The surface that this binder covers on tRNA pseudouridine synthase A, an RNA-modifying enzyme from Bacillota, consists largely of loops, with a short helical stretch and parts of several strands. It is rich in basic and polar side chains, among which lie a few hydrophobic ones. The binder is a helical miniprotein of 94 residues.

The target sequence is: MRNIKLTIEYDGSRFNGWQKQSDQRTVEGELEKAIKRTTGEEVKLIASGRTDTGVHAYGQVANFLTGCTIPGEKFLYAVNDRLPDDVSVKASEEVARSFHSRFSAHRKTYRYVFLNEDVRSPIYRNYAYQVKHELDFKSMKKAIKHFVGRQDYSSFVANRSNKQKNIRTVYSTRIRKDGNFIEFEIEGNGFLHNMVRIIAGTLVEVGHGKRSPDSIPGLIECKDRHLSGHTAPAEGLYLLKVFY

The starting design is: MDREKLEKLMKEFQKLMKKFEKSTSEKDKEKKVEAMKEAMKEVIKENLKFLGPDVNLDDINLEELDLGDMSPDEQFEELKELLEEMQYRVKAED

Backbone model:
Amino acid sequence: MRNIKLTIEYDGSRFNGWQKQSDQRTVEGELEKAIKRTTGEEVKLIASGRTDTGVHAYGQVANFLTGCTIPGEKFLYAVNDRLPDDVSVKASEEVARSFHSRFSAHRKTYRYVFLNEDVRSPIYRNYAYQVKHELDFKSMKKAIKHFVGRQDYSSFVANRSNKQKNIRTVYSTRIRKDGNFIEFEIEGNGFLHNMVRIIAGTLVEVGHGKRSPDSIPGLIECKDRHLSGHTAPAEGLYLLKVFY
Amino acid sequence: MDREKLEKLMKEFQKLMKKFEKSTSEKDKEKKVEAMKEAMKEVIKENLKFLGPDVNLDDINLEELDLGDMSPDEQFEELKELLEEMQYRVKAED
Repeated sequence: MRNIKLTIEYDGSRFNGWQKQSDQRTVEGELEKAIKRTTGEEVKLIASGRTDTGVHAYGQVANFLTGCTIPGEKFLYAVNDRLPDDVSVKASEEVARSFHSRFSAHRKTYRYVFLNEDVRSPIYRNYAYQVKHELDFKSMKKAIKHFVGRQDYSSFVANRSNKQKNIRTVYSTRIRKDGNFIEFEIEGNGFLHNMVRIIAGTLVEVGHGKRSPDSIPGLIECKDRHLSGHTAPAEGLYLLKVFY
Repeated sequence: MDREKLEKLMKEFQKLMKKFEKSTSEKDKEKKVEAMKEAMKEVIKENLKFLGPDVNLDDINLEELDLGDMSPDEQFEELKELLEEMQYRVKAED
């Protein structure tokens, strides 16, 4: 059996997330269907991470085992011919049998996109979090610096009953403004459920002056999800790249 | 030979699964799922090493196994699926 790595781009707006589900349209489901039509095989995709409903990706990574003899670098052509228009394989290659898309990854980059504009944008409704009222970009840029480091991010995980430590390392953050678009990018060794979206929601509250940018260290230290910002919607979130 | 070690680790994990299934309290489940996570880390390391003897164990991202935002029952189901995946990867080598 050969191990094939796929790098995958998808528009998440018409999917019920990555993970295959009965009676739901999912990215994994469409990929496995296309691979079955290519190879005749029922394969199991291993993803670097699952993405929720409405979340996009430029560079999701998955691997699968196959007995098919198509050269690794040619898989993308055959699979793409059988995929719908909202998902495509950008690269394919044969990798070592030990390669695991999830456990071999050592960092990921996400982008969160805001549209700072008062009038509703039908065109961007599935691709950016539209935020009314001016955002103070300078304050947001100041705030993002505090997220860098090896820290307990318990304030930035979907609220559950468990009280475990949630240690992660964030290597870098950056934010840029282009017209009415604001793009936040964050790179780390692994992200908690909804972590980037909660950080993004917290940044909106900073941008509206509801939080001081200097309050972020205390917010991290308090380890209380109820004190952090709202969970920003899925349509602004993009998985950019997974590093191996 | 490394196959024997891997099979032993997976069998030990299955014993922990049976203990979890017998648990009736949330506190007991929390304790047992933590033991299962530690045992699964060893399964993952040996699985990758078996499939690639040159794999550096320090490069394996075991922090991805942190299921901290899930209930113990949800964590159990995730770990069960992961065991099935680890078994599949070894079986496909045959």

All structures and changes in binding described here are computed predictions, not measurements. Each candidate carries one or more swaps in the binder and is compared with the baseline, the best design up to that point.

Once E34R is in the sequence, predicted affinity is essentially unchanged. The binder's Glu34, in its second helix, hydrogen bonds to the target's Gln164, whereas arginine finds no steady partner. That bond appears dispensable, and the starting design remains the baseline.

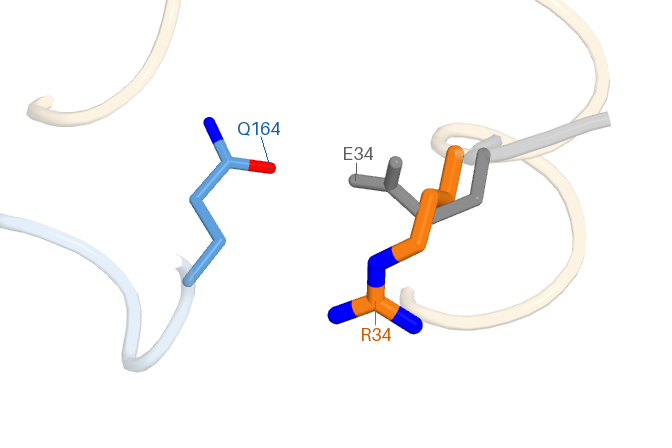
E34R beside the target's Gln164, with the old side chain in gray, the new one in orange and target residues in blue. These views use one predicted model apiece and draw its polar contacts as dashes; the discussion ignores those that don't recur across predictions.

L65F makes modelled binding no different. The binder's Leu65, in the third helix, only grazes the target's Arg102 and Phe103, while phenylalanine packs against Phe103. Elsewhere, hydrogen bonds to the target's Gln164 and Asn189 disappear, as does the packing of the binder's Asn61 on Phe103. Gains and losses may cancel, and the swap is not kept.

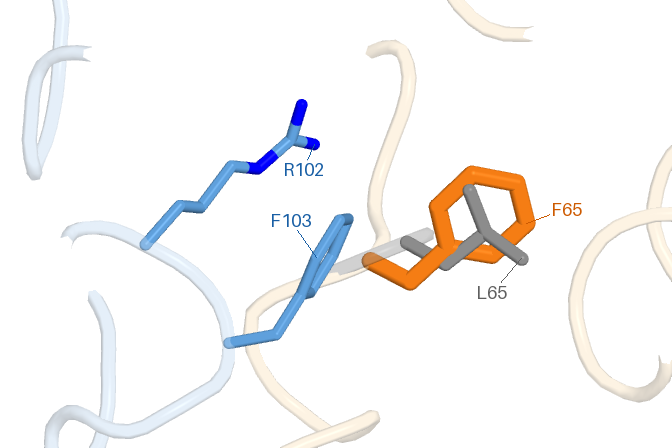
L65F with the target's Arg102 and Phe103.

The model indicates that E34M leaves the interface about as strong as before. Methionine cannot reproduce the glutamate's hydrogen bond to the target's Gln164 and makes no lasting contact of its own. Acidic, basic and hydrophobic residues thus fare alike here, and Glu34 stays.

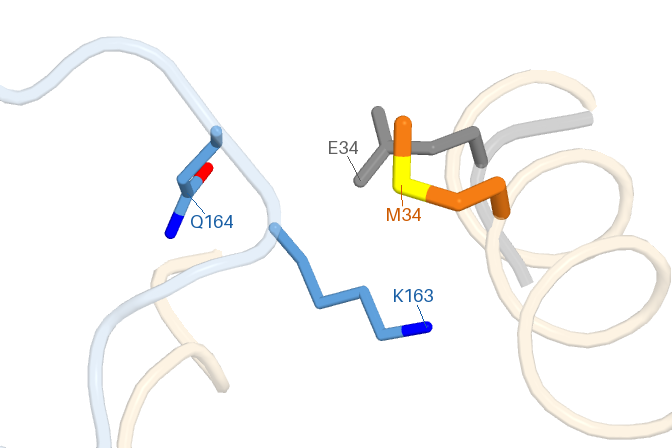
E34M near the target's Lys163 and Gln164.

The R89E variant is predicted to bind less tightly than the baseline and is set aside. The binder's Arg89, in the fourth helix, lies against the target's His100 and hydrogen bonds to the backbone of Ser98 and Phe99. Glutamate retains only the main-chain bond to the target's Arg97. Being shorter and unable to donate hydrogen bonds to carbonyl groups, it probably has little to offer this loop.

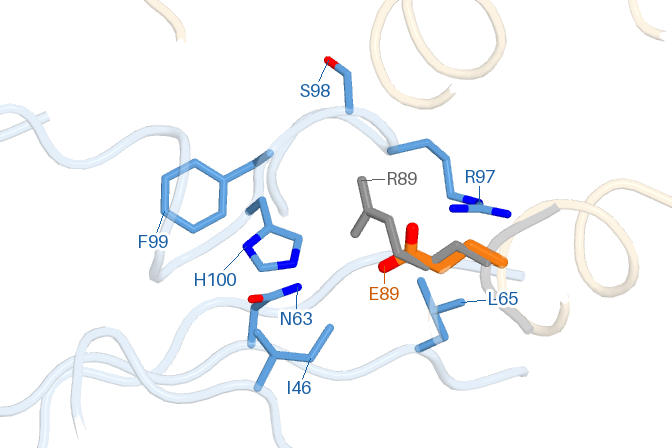
R89E among target residues including Arg97, Ser98, Phe99 and His100.

Relative to the baseline, K37R seems in the model to favor complex formation, and it is carried forward. The local contacts do not explain the gain, since Lys37 in the binder's second helix hydrogen bonds to the target's Gln164 and arginine scarcely reaches it. The benefit may lie in shifts elsewhere: the binder's Leu65 settles on the target's Phe103 and its Glu78 pairs with the target's Arg102, although a salt bridge to the target's Lys108 is lost.

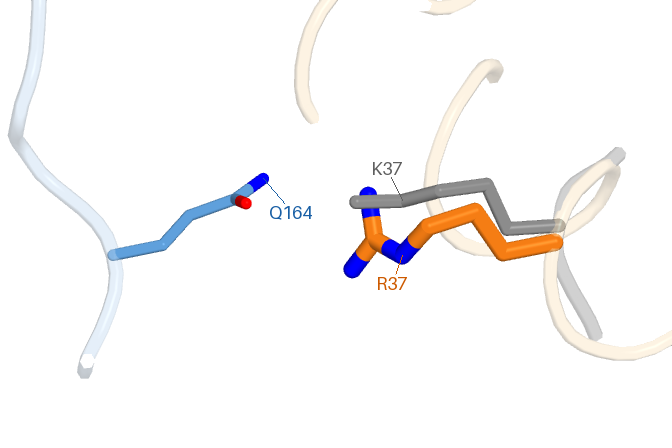
K37R beside the target's Gln164.

Following E85T and E93K together, the binder is expected to bind far less tightly, and neither is kept. Both sit in the fourth helix. Glu85 packs against the target's Lys44 and Ile46 and hydrogen bonds to its His100, but the shorter threonine keeps only Ile46. The binder's Glu93 forms a salt bridge with the target's Arg97, against which lysine merely packs. Trading two acids for a neutral and a basic residue plausibly suits this basic surface poorly, though the two effects cannot be separated.

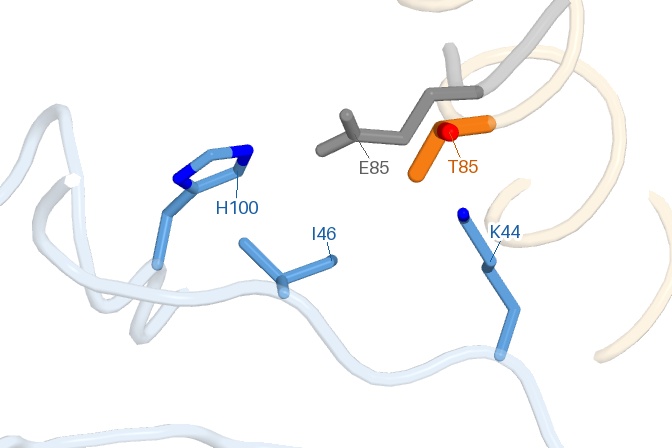
E85T with the target's Lys44, Ile46 and His100.

With I44V and D69G in the sequence, predicted affinity is higher, and both join K37R in the baseline. Valine at position 44, in the binder's second helix, preserves the isoleucine's packing on the target's Phe103. The binder's loop residue Asp69 rests on the target's Val157 and His193 and bonds to the latter's backbone, whereas glycine makes only glancing contact. The binder's Glu63 meanwhile gains a main-chain bond to the target's Arg168. A more flexible loop might let its neighbors seat better, but neither swap can be credited alone.

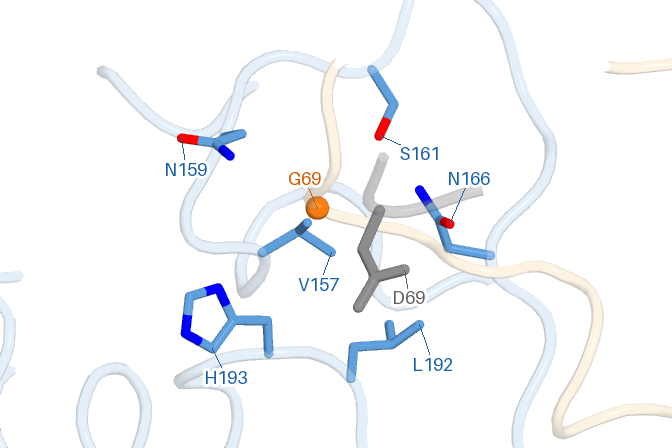
D69G among target residues including Val157, Ser161 and His193.

R89P makes computed binding weaker and is dropped. All of the arginine's contacts with the target's Arg97 to His100 vanish, and proline packs only on the target's Leu65. Proline has little reach and lacks a backbone amide hydrogen, so it may both leave the site underfilled and disturb the binder's fourth helix.

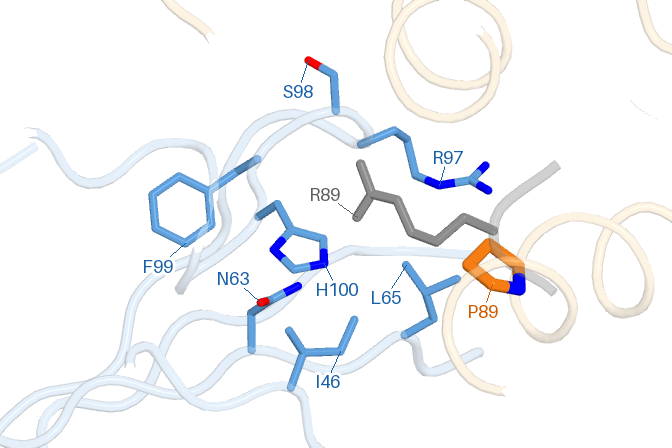
R89P among target residues including Leu65, Arg97 and His100.

According to the model, R89M leaves the strength of the interface intact, so the baseline stands. Methionine gives up the bonds to the backbone of the target's Ser98 and Phe99, but keeps the main-chain bond to its Arg97 and packs on its Ile46. The binder's Met86 also comes to rest on the target's His100 and Phe103. Given the results for glutamate and proline, the position seems to need a long side chain that can bond or pack, with positive charge optional.

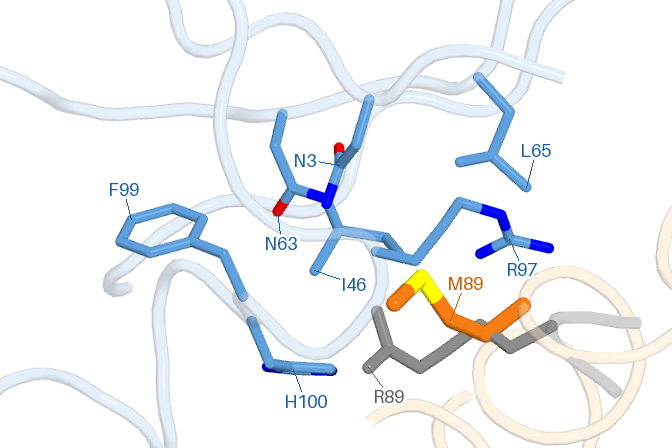
R89M among target residues including Ile46, Arg97 and His100.

The variant carrying G52N and E85T is predicted to bind less tightly than the baseline and is not retained. Position 52, in a binder loop, only brushes the target's Ser98 as either glycine or asparagine. Threonine at 85 packs on the target's Lys44 but loses Ile46 and the hydrogen bond to His100. Its presence in both weakened pairs makes E85T the likelier cause, although a backbone cost from replacing glycine cannot be excluded.

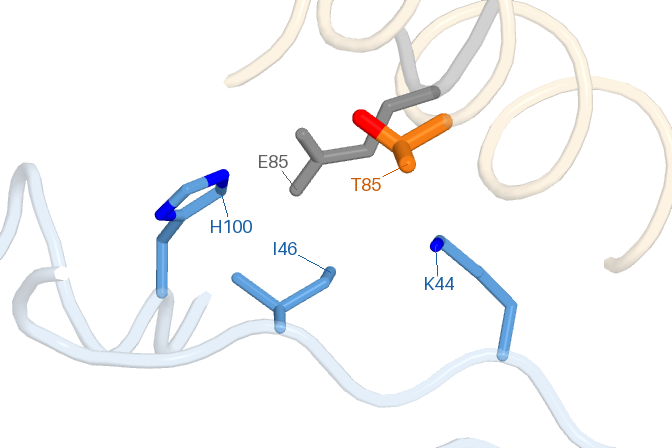
E85T alongside the target's Lys44, Ile46 and His100.

Compared with the baseline, N61V appears in the model to disfavor complex formation strongly, and it is discarded. The binder's Asn61, in the loop before the third helix, packs on the target's Phe103, pairs with it backbone to backbone, and hydrogen bonds to the main chain of the target's Ala105 and Asn189. Valine, branched and nonpolar, keeps only a faint touch on Phe103. The binder's Glu63 also loses its links to the target's Arg150 and Asn189, suggesting that the asparagine positions this whole segment.

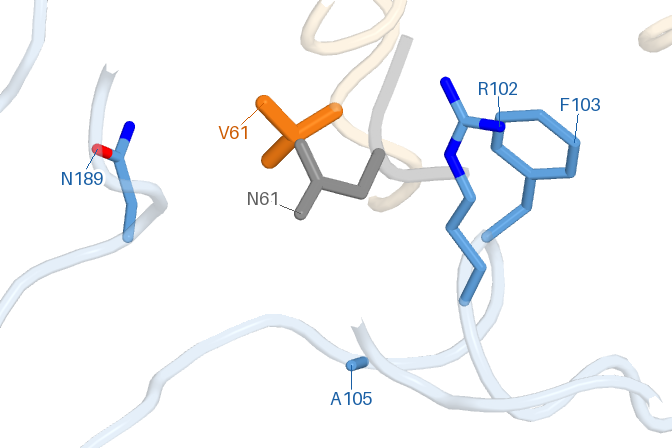
N61V with the target's Arg102, Phe103, Ala105 and Asn189.

After E81D, the binder is expected to bind about as tightly as the baseline, which is retained. Glu81, in the fourth helix, forms a salt bridge with the target's Arg50, while aspartate, one carbon shorter, makes no steady contact. The binder's Glu78 also pairs with Arg50, which may make the second bridge redundant.

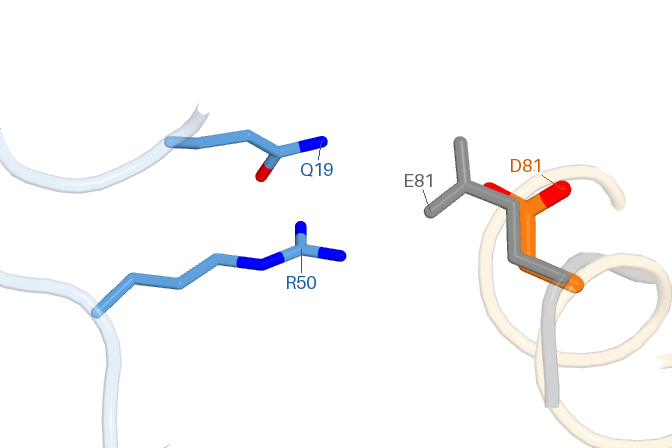
E81D near the target's Gln19 and Arg50.

Once L51I and R89M are both present, predicted affinity stays level, and neither is adopted. Isoleucine at 51, in the binder's second helix, packs on the target's Arg97 and Ser98 just as leucine does. Methionine at 89 again replaces the arginine's side-chain hydrogen bonds with packing, here on the target's Ile46, Ser98 and His100. Since R89M alone is also neutral, position 51 seems to accept either isomer.

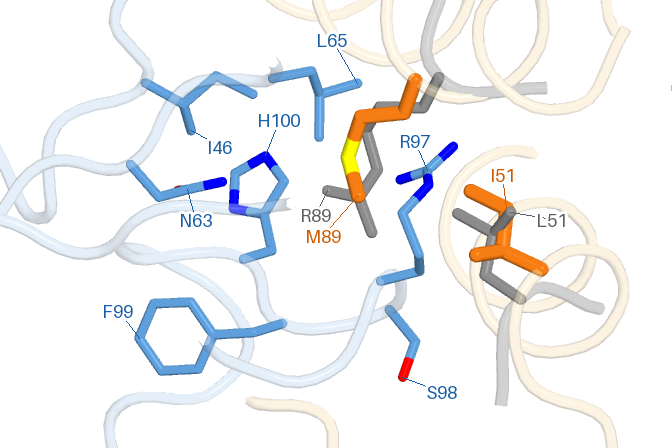
R89M and L51I with target residues including Ile46, Arg97, Ser98 and His100.

V44P and N61R together make modelled binding far weaker, and both are rejected. In the baseline, the binder's Val44 and Asn61 both pack on the target's Phe103, but the variant cannot be placed on the target with confidence, so its contacts are unknown. Proline could disrupt the second helix, and arginine may be too long for the asparagine's close backbone bonds. Either could account for the loss.

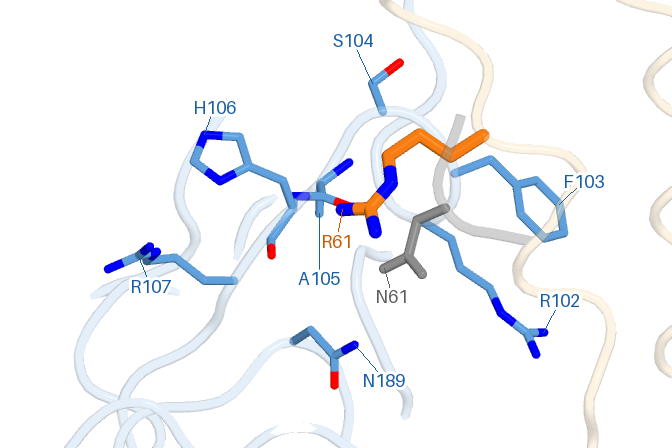
N61R with target residues including Phe103, Ala105 and Asn189.

The model finds that L65V leaves the interface about equally strong, and the binder keeps Leu65. Valine, like leucine in this baseline, packs on the target's Phe103. Salt bridges to the target's Arg102 and Arg168 are lost as hydrogen bonds to its Asn159 and Gln164 appear. Together with the phenylalanine result, this suggests that hydrophobic residues of quite different sizes serve here.

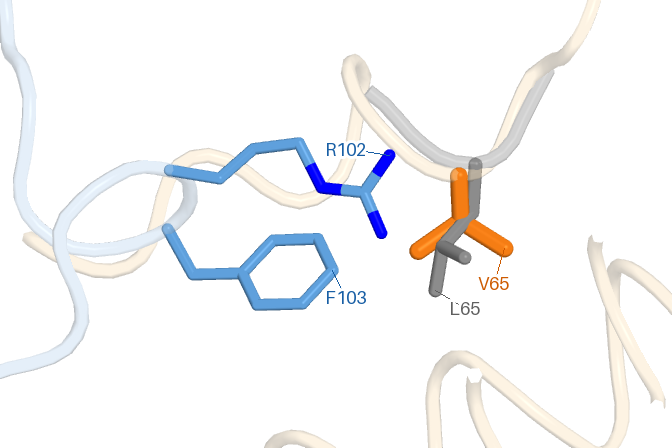
L65V with the target's Arg102 and Phe103.

The E93Q variant is predicted to bind about as tightly as the baseline and is not taken up. Glutamine replaces the salt bridge to the target's Arg97 with a hydrogen bond and packing, so a neutral polar residue seems sufficient near the end of the fourth helix. The main-chain bond from the binder's Arg89 to Arg97 also goes, without evident cost.

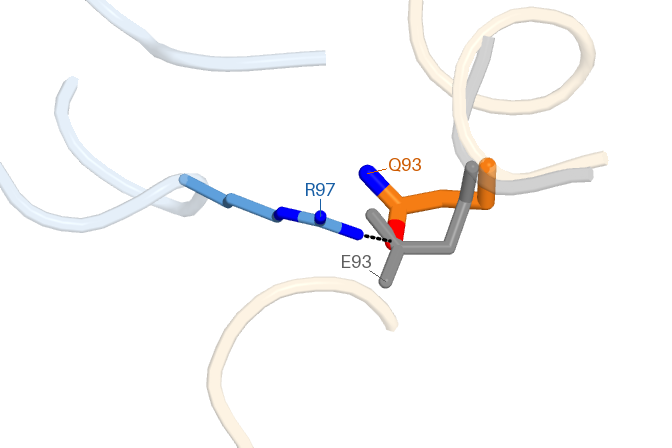
E93Q beside the target's Arg97.

The best design overall carries K37R, I44V and D69G. It is predicted to bind better than the starting design, and its interface is modelled with confidence.

Its sequence is: MDREKLEKLMKEFQKLMKKFEKSTSEKDKEKKVEAMREAMKEVVKENLKFLGPDVNLDDINLEELDLGGMSPDEQFEELKELLEEMQYRVKAED

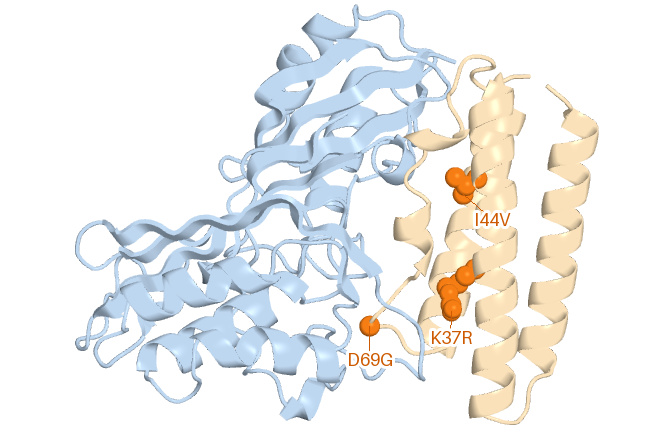
The whole final complex, with the target in pale blue, the binder in pale orange and the side chains that differ from the start as orange spheres.

The predictions favor a binder that surrounds the target's Phe103 with hydrophobic side chains, supplied here by Val44, Leu65 and Leu82, and that holds the adjoining backbone with a compact polar residue. The binder's Asn61 fills that role, and both candidates that replace it fare far worse. Along the target's Arg97 to His100, the model prefers a long side chain at binder position 89, arginine or methionine, and it supports keeping Glu85 against the target's Lys44, Ile46 and His100, although that evidence comes only from paired swaps.

Binder acids complement the target's arginines, yet the bridges from positions 81 and 93 can each be given up at little predicted cost, and position 34 is similarly tolerant. Arginine is favored at 37, as is the combination of Val44 and Gly69, for reasons the contacts leave uncertain. The changes to avoid, on these predictions, are replacing Asn61, placing glutamate or proline at 89, and probably shortening Glu85 to threonine or putting proline into the second helix.